The target was inosine-5-monophosphate dehydrogenase from Rhodobacterales.

Target sequence: MSKTLVNNLIKRPLVTLQESETVRDAIKKLGNYNIGAIPVINQEMELTGILSERDIVKALTKGSYNDFCNKPVKELMTHPVISCDQEIFSDKLMELMTKNKIRHIPIVENKKPIGIVSIGDVVNRLLEKFEYENQMLKEYLSG

Starting minibinder sequence: MSDDDDDDDDDDARARRIARRLRRRLRSGERVVLRGATLEEILAVARLLGADPLPSADDDVLRYSLPSGIVLLVRLDDDGRDFIVSVERPQ

Structure prediction before any mutation:
């Protein structure tokens, strides 16, 4: 039912970070790809964490950029990371994001990230479905 | 001319434009929304303004001291899409 959202998201190019890449590298990737979060992977390409723009802003409130910009992302990333598979429904995604107060969930296959879903993606999908259903009901009642 | 495809040069140019805009508008104390600005650009702008980071009690708000003594506040908006810059009111 909600497989259309995930199927479309995994078609997008996926940007990742190795655990050893620096916070400076992460900031550049976030900006270059205009994204809010990046999955972090180990050398086996398995998901080990997630690093968001909000995580970096939070760190900047407690120290200067020069203090941590050369540190590996592993030191700043959120772990363990909540992830999902391709079969997940949009309402379950919203539940997970709300309950855990997170805005991004990596999509994994065989421990490897193949995509990422944002709260914006889920909200937009749910609004599209609600608008479609409302339009169908409106047309039924009018005619 | 236009054959230069260096992305770093484009980011520097945008950061310089943002810095000039902020210099003009900070005197009025107005809030400035930086639509589409990246975190890298925000850090570059702070450097161009000669801003020194200050500790912040709010995990979502960056504080910067300018040479003039003005303190800037920088935050992501509620949607996490745009950076908002304002001047901290003295107490």
């Amino acid at each position: 039912m909600s497989k259309t959202l995930v199927n479309n998201l995994i078609k997008r190019p996926l940007v990742t970070l190795q655990e050893s890449e620096t916070v400076r590298d992460a900031i550049k990737k976030l900006g270059n790809y205009n994204i809010g979060a990046i999955p972090v992977i180990n050398q086996e390409m398995e998901l080990t964490g997630i690093l968001s723009e909000r995580d970096i802003v939070k760190a900047l409130t407690k120290g200067s950029y020069n203090d941590f910009c050369n540190k590996p992302v592993k030191e700043l990333m959120t772990h363990p990371v909540i992830s999902c598979d391709q079969e997940i429904f949009s309402d379950k995604l919203m539940e997970l994001m709300t309950k855990n107060k997170i805005r991004h969930i990596p999509i994994v296959e065989n421990k490897k990230p193949i995509g990422i879903v944002s709260i914006g993606d889920v909200v937009n999908r749910l609004l599209e479905k609600f608008e479609y259903e409302n339009q169908m009901l409106k047309e039924y009642l009018s005619g | 001319m236009s054959d230069d495809d260096d992305d770093d040069d484009d980011d520097d140019a945008r950061a310089r434009r943002i810095a000039r805009r902020l210099r003009r508008r900070l005197r009025s104390g107005e809030r400035v929304v930086l639509r589409g600005a990246t975190l890298e650009e925000i850090l570059a702008v702070a450097r161009l303004l000669g801003a020194d980071p200050l500790p912040s009690a709010d995990d979502d708000v960056l504080r910067y001291s300018l040479p003039s003594g003005i303190v800037l506040l920088v935050r992501l908006d509620d949607d996490g899409r745009d950076f908002i810059v304002s001047v901290e009111r003295p107490q």

Every structure and outcome below was computed by a prediction model rather than measured.

The first design mutated binder Ser56 to Asn and Gly80 to Asp, both in loops. Ser56 had rested on target Thr61, while Gly80 only grazed target Arg54. For binding, the pair was predicted to be beneficial, and this design became the incumbent, the best so far and the base for further mutations. Asn56 made no steady contact, but Asp80 formed salt bridges with target Arg54 and Arg103 and packed against Gly36 and His104. Placing an acid beside two arginines plausibly helped, though neither mutation was tested alone.

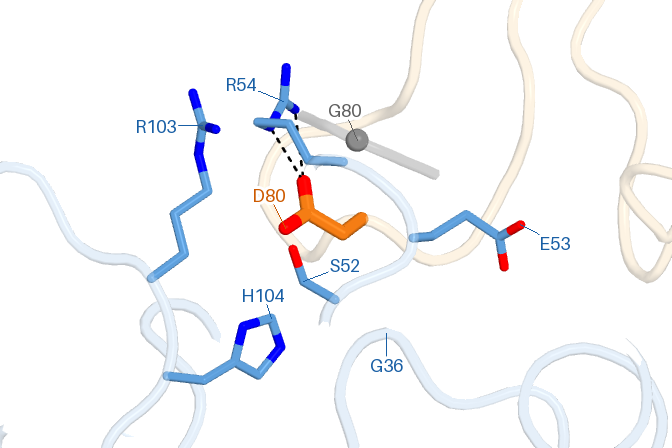
Binder Gly80 to Asp, with the old residue gray, the new orange, and target residues including Arg54, Arg103 and His104 blue. These views use one predicted model apiece and draw its polar contacts as dashes; the text goes by what most predictions agree on, which may be fewer bonds.

Next, binder Leu43 went to Ala and Val61 to Leu. Leu43, on the second helix, had leaned on target Tyr65, and loop residue Val61 had brushed target Val57 and Thr61. The modelled complex was likely far looser than the incumbent's. No reliable pose emerged, so a loss of hydrophobic packing at position 43 could only be suspected.

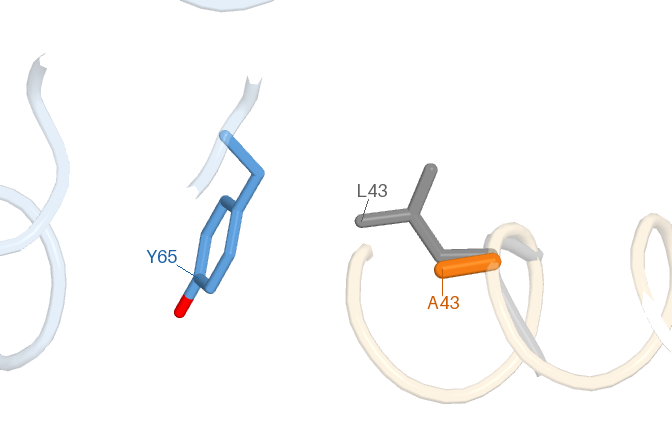
Binder Leu43 to Ala beside target Tyr65, overlaid on the earlier pose.

Binder Leu43 to Ala was then paired with Asp80 to Glu, lengthening the acid that bridged target Arg54 and Arg103. With these in the binder, predicted affinity fell sharply, and its placement was again uncertain. The shared alanine was the likeliest cause, although it was never isolated.

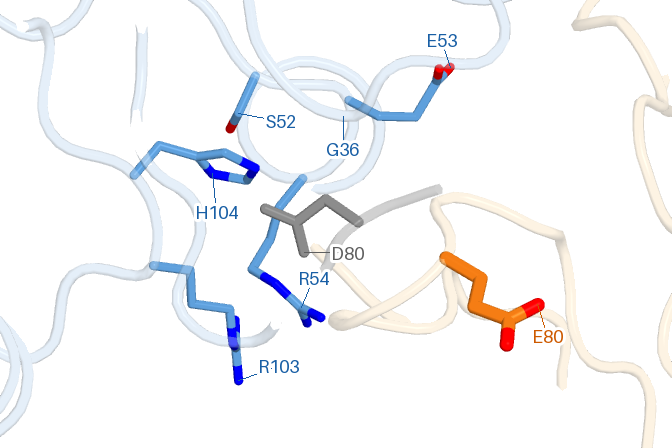
Binder Asp80 to Glu near target Arg54 and Arg103, overlaid on the earlier pose.

The fourth design changed binder Asp79 to Leu and Phe83 to Trp. From its loop, Asp79 had hydrogen-bonded with target His104 and Gly120; Phe83, on the fourth strand, had covered target Glu53 and Val57. The effect on computed binding was favorable, and both mutations joined the incumbent. Leu79 packed against target Ile119, Trp83 stayed on target Val57, and binder Asp78 gained a salt bridge to target Arg54. Leucine probably suited the nonpolar surface of that target helix better than an acid.

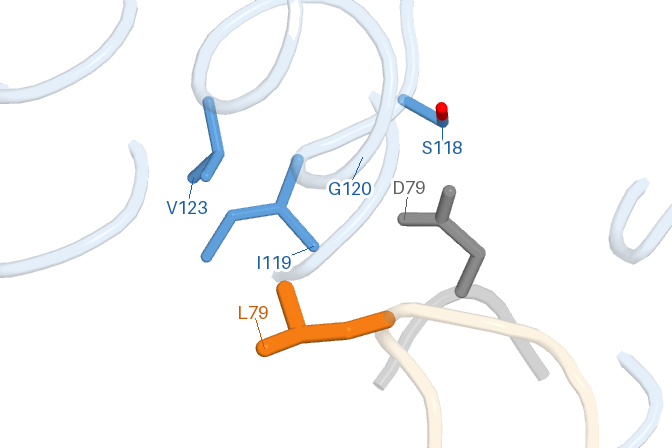
Binder Asp79 to Leu with target Ile119, Gly120 and Val123.

Binder Asp59 to Glu came with Ser65 to Arg. Loop residue Asp59 had lain against target Lys58, whereas Ser65, on the second strand, had no steady partner. The predicted complex was about as tight as the incumbent's, so neither was kept. Glu59 formed salt bridges with target Lys58 and Lys62, and Arg65 found no lasting contact. Ion pairs with flexible lysines may have gained little over interactions with water.

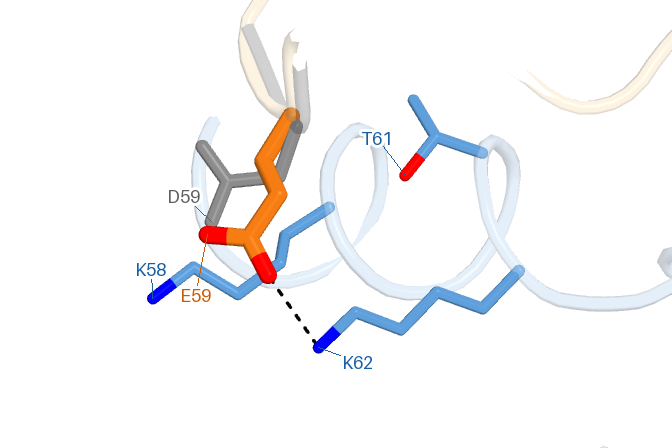
Binder Asp59 to Glu with target Lys58, Thr61 and Lys62.

Another design took binder Asp59 to Ser, beside target Lys58, and Leu76 to Ile. Leu76, on the third strand, had packed against target Glu53 and made a backbone hydrogen bond to target Arg54. Once these were introduced, expected affinity fell. Ile76 retained both interactions, while Ser59 scarcely reached the lysine. Either that thinner contact or isoleucine's branching near the backbone could have been responsible.

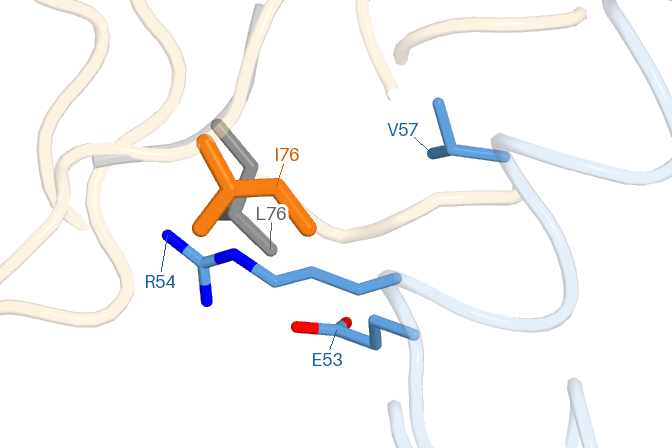
Binder Leu76 to Ile with target Glu53, Arg54 and Val57.

Binder Thr38 to Gln and Asp59 to Leu altered loop residues that had touched target Gly31 and Lys58, respectively. As far as predicted binding went, they were neutral, and the incumbent stayed. Gln38 added a hydrogen bond to target Asn34, and Leu59 shifted to target Lys62. The charge at 59 seemed dispensable here, unless the two effects cancelled.

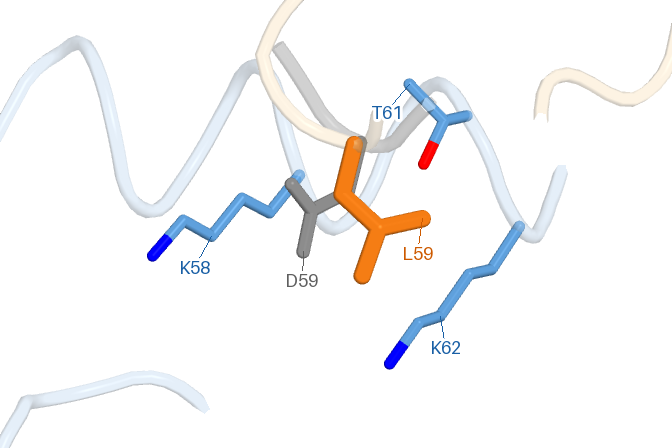
Binder Asp59 to Leu with target Lys58, Thr61 and Lys62.

The eighth design mutated binder Leu43 to Ile and Leu76 to Tyr. The former had contacted target Leu60 and Tyr65, the latter target Glu53 and Arg54. The resulting complex was predicted to be much looser than the incumbent's. Ile43 kept its partners, but Tyr76 lost the backbone hydrogen bond and barely met Glu53, and binder Arg81 left target Gly36. This suggested that an aromatic ring fitted poorly at 76.

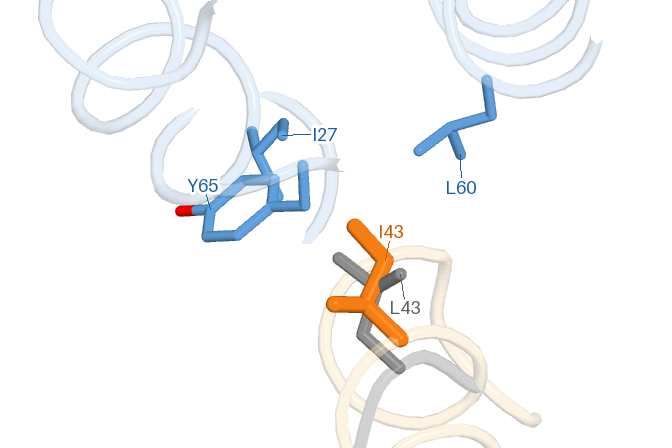
Binder Leu43 to Ile with target Ile27, Leu60 and Tyr65.

Binder Glu40 to Gln and Leu62 to Val followed. Glu40, on the second helix, had skimmed target Ile27 and Lys28; Leu62, on the second strand, had sat against target Val57 and Leu60. With both in place, modelled affinity rose, making this the incumbent. Gln40 settled onto Ile27, Val62 kept Leu60, and binder Pro53 gained contact with target Ser64. A neutral amide may have been easier than a charge to accommodate beside isoleucine, though the valine could also have contributed.

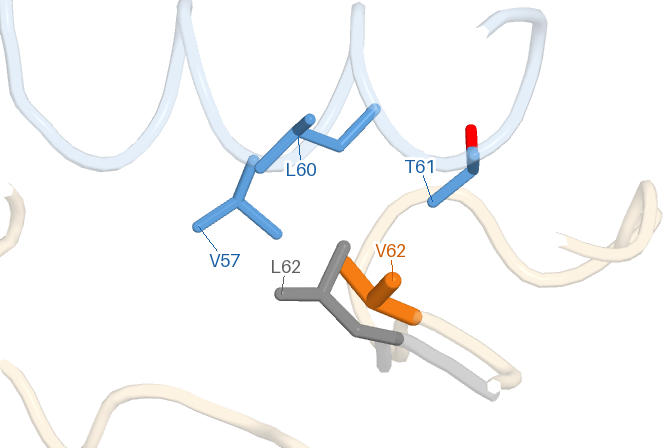
Binder Leu62 to Val with target Val57, Leu60 and Thr61.

Then binder Thr38 went to Lys and Asp78 to Tyr. Thr38 had touched target Gly31, and loop residue Asp78 had formed salt bridges with target Arg54 and Arg103. For computed binding, the combination was strongly detrimental. Lys38 kept its contact and Tyr78 lay against both arginines, but the bridges vanished, as did binder Leu76's backbone hydrogen bond. Packing apparently could not replace charge pairing there.

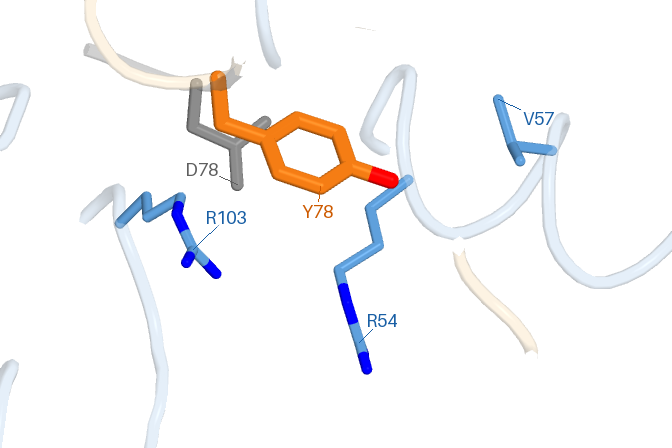
Binder Asp78 to Tyr with target Arg54, Val57 and Arg103.

Binder Asn56 to Ser was combined with Asp59 to Glu. In the incumbent, Asn56 shared a backbone-to-backbone hydrogen bond with target Thr61, and Asp59 now had a salt bridge to target Lys58. The modelled complex was likely no tighter or looser, and the incumbent remained. Both interactions survived, presumably because one used only main-chain atoms and the other accepted either acid.

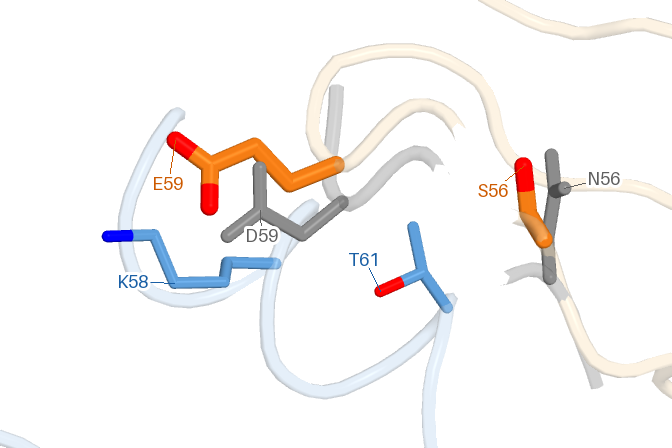
Binder Asp59 to Glu and Asn56 to Ser with target Lys58 and Thr61.

The twelfth design changed binder Asn56 to Tyr and Tyr64 to Leu. Asn56 had held the backbone of target Thr61, while Tyr64, on the second strand, hardly reached target Leu60. With these mutations, predicted affinity dropped steeply. There was no dependable pose, and so no contacts to explain why.

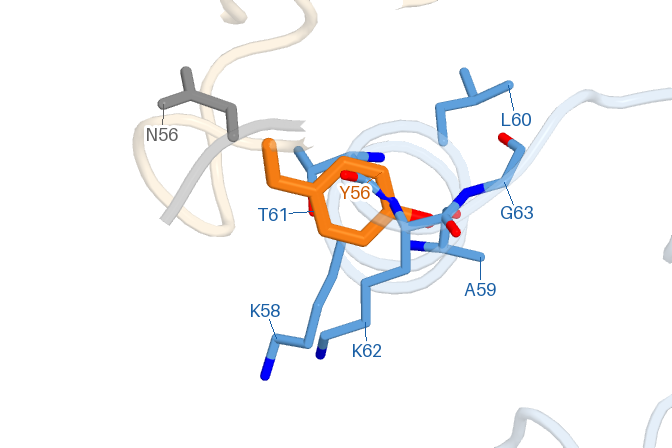
Binder Asn56 to Tyr near target Leu60, Thr61 and Lys62, overlaid on the earlier pose.

Binder Pro53 to Ser and Asp59 to Gln replaced a loop proline resting on target Ser64 and the acid paired with target Lys58. They were predicted to be very harmful to binding. Ser53 hydrogen-bonded to the backbone of target Gly63, Gln59 touched the lysine without a salt bridge, and binder Asn56 lost its bond to target Thr61. Since an uncharged residue at 59 had been tolerated earlier, losing proline's rigidity was a plausible contributor.

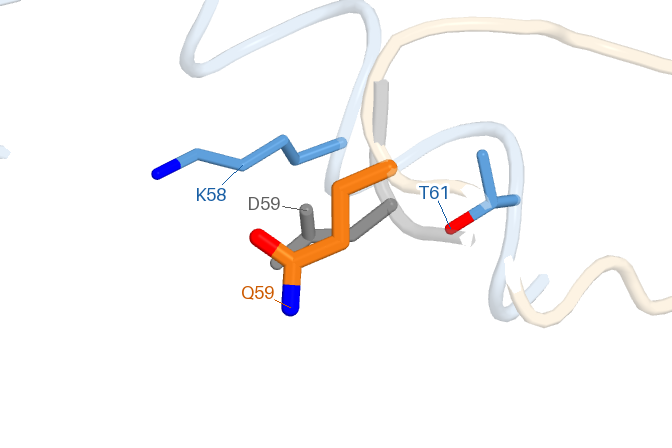
Binder Asp59 to Gln with target Lys58 and Thr61.

Next came binder Pro55 to Ala and Leu79 to Asp. Loop residue Pro55 had only brushed target Thr61, while Leu79 by then packed against target Val123. This complex was expected to be far looser than the incumbent's. Ala55 remained marginal, but Asp79 abandoned the valine, and binder Asp78 lost its bridge to target Arg54 as the loop's hydrogen bonds rearranged. This again suggested a preference for a hydrophobic side chain at 79.

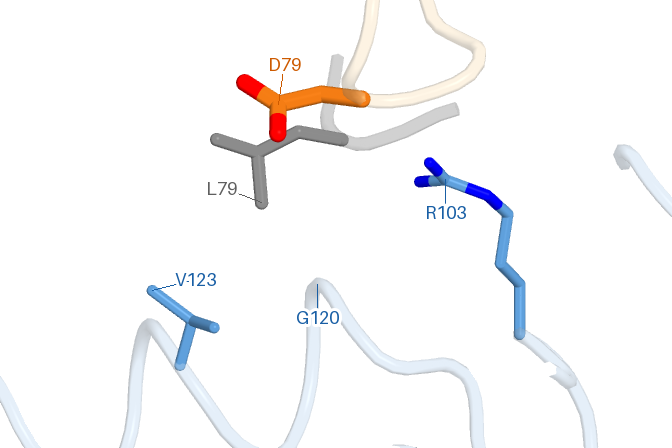
Binder Leu79 to Asp with target Arg103, Gly120 and Val123.

Binder Leu76 to Phe was tried with Arg81 to Tyr. Leu76 had engaged target Glu53 and Arg54. Arg81, on the fourth strand, had hydrogen-bonded to target Asn34 and Ile35, lain along Ile35 and Gly36, and formed a salt bridge with Glu53. When both went in, computed affinity plunged, and the binder could not be placed with confidence. Tyrosine probably could not reproduce arginine's polar network, and a ring at 76 was already suspect.

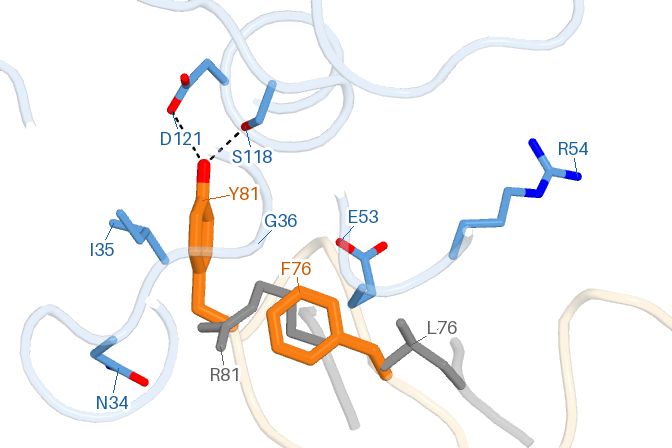
Binder Arg81 to Tyr and Leu76 to Phe near target Asn34, Ile35, Glu53 and Arg54.

Another design mutated binder Gln40 to Asp and Asp59 to Trp, whose target partners had been Ile27 and Lys58, respectively. In terms of predicted binding, this was highly detrimental. Asp40 still touched Ile27, and Trp59 spread over target Arg54 and Lys58 with no salt bridge. Returning a charge beside isoleucine, or adding so much bulk at 59, might have caused the loss.

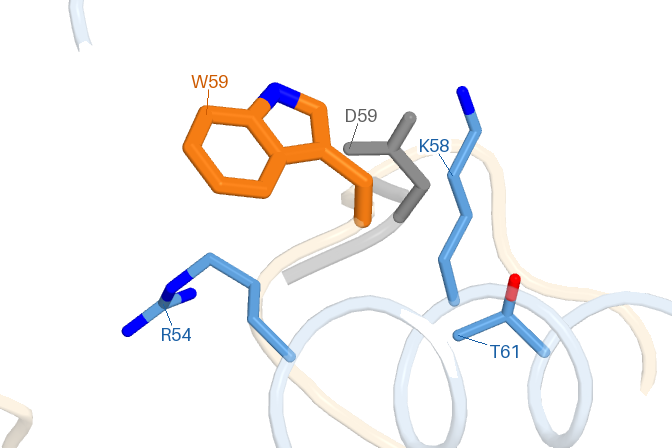
Binder Asp59 to Trp with target Arg54, Lys58 and Thr61.

Binder Leu43 to Tyr and Val62 to Trp enlarged two residues that had packed against target Leu60, with Leu43 also meeting target Tyr65. The modelled complex was likely much looser than the incumbent's. The binder adopted a different pose, with Tyr43 against target Leu127, Phe130, Glu131 and Asn134, and Trp62 by target Gly120, Val123 and Asn124. The original patch probably lacked room for both large rings.

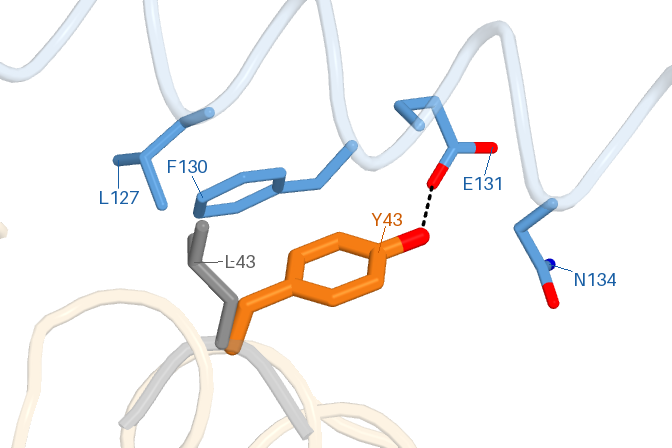
Binder Leu43 to Tyr near target Leu127, Phe130, Glu131 and Asn134, with the old binder overlaid on the new pose.

The best design overall was the ninth, predicted to bind far better than the start, with a confidently modelled interface. It carried binder Glu40 to Gln, Ser56 to Asn, Leu62 to Val, Asp79 to Leu, Gly80 to Asp and Phe83 to Trp.

Final sequence: MSDDDDDDDDDDARARRIARRLRRRLRSGERVVLRGATLQEILAVARLLGADPLPNADDDVVRYSLPSGIVLLVRLDDLDRDWIVSVERPQ

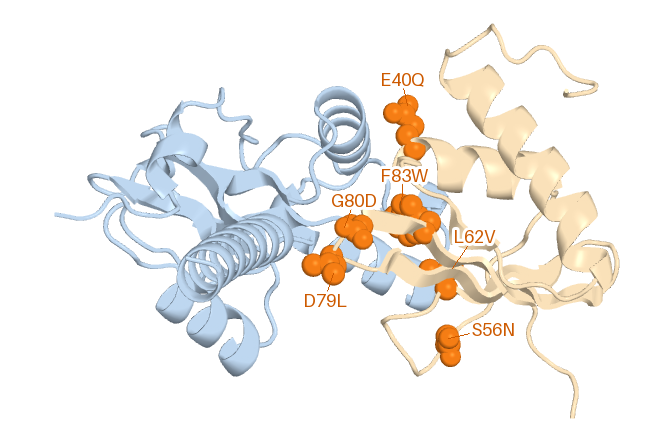
The final complex, with the target pale blue, the binder pale orange, and side chains differing from the start as orange spheres.

The predictions favored a binder that covered the target's nonpolar helical surfaces: Leu39 and uncharged Gln40 on target Ile27, Leu43 and Val62 on target Leu60, Trp83 on target Val57, and Leu79 on target Val123. They also favored complementary charges, with binder Asp78 bridging target Arg54 and Arg103, binder Asp60 joining Arg54, and binder Arg81 linking target Glu53 to the Asn34 loop. Binder Asp80 arrived with an improvement but held no steady contact in the final model. Binder position 56 accepted Asn or Ser, and 59 accepted either acid, though extra lysine salt bridges brought no evident gain.

The binder changes to avoid appeared to be aromatic rings at 76, alanine at 43, large rings at 43 and 62 together, acids at 40 or 79, and removal of Pro53, Asp78 or Arg81. Because every design changed two residues, each of these single-position preferences remained an inference.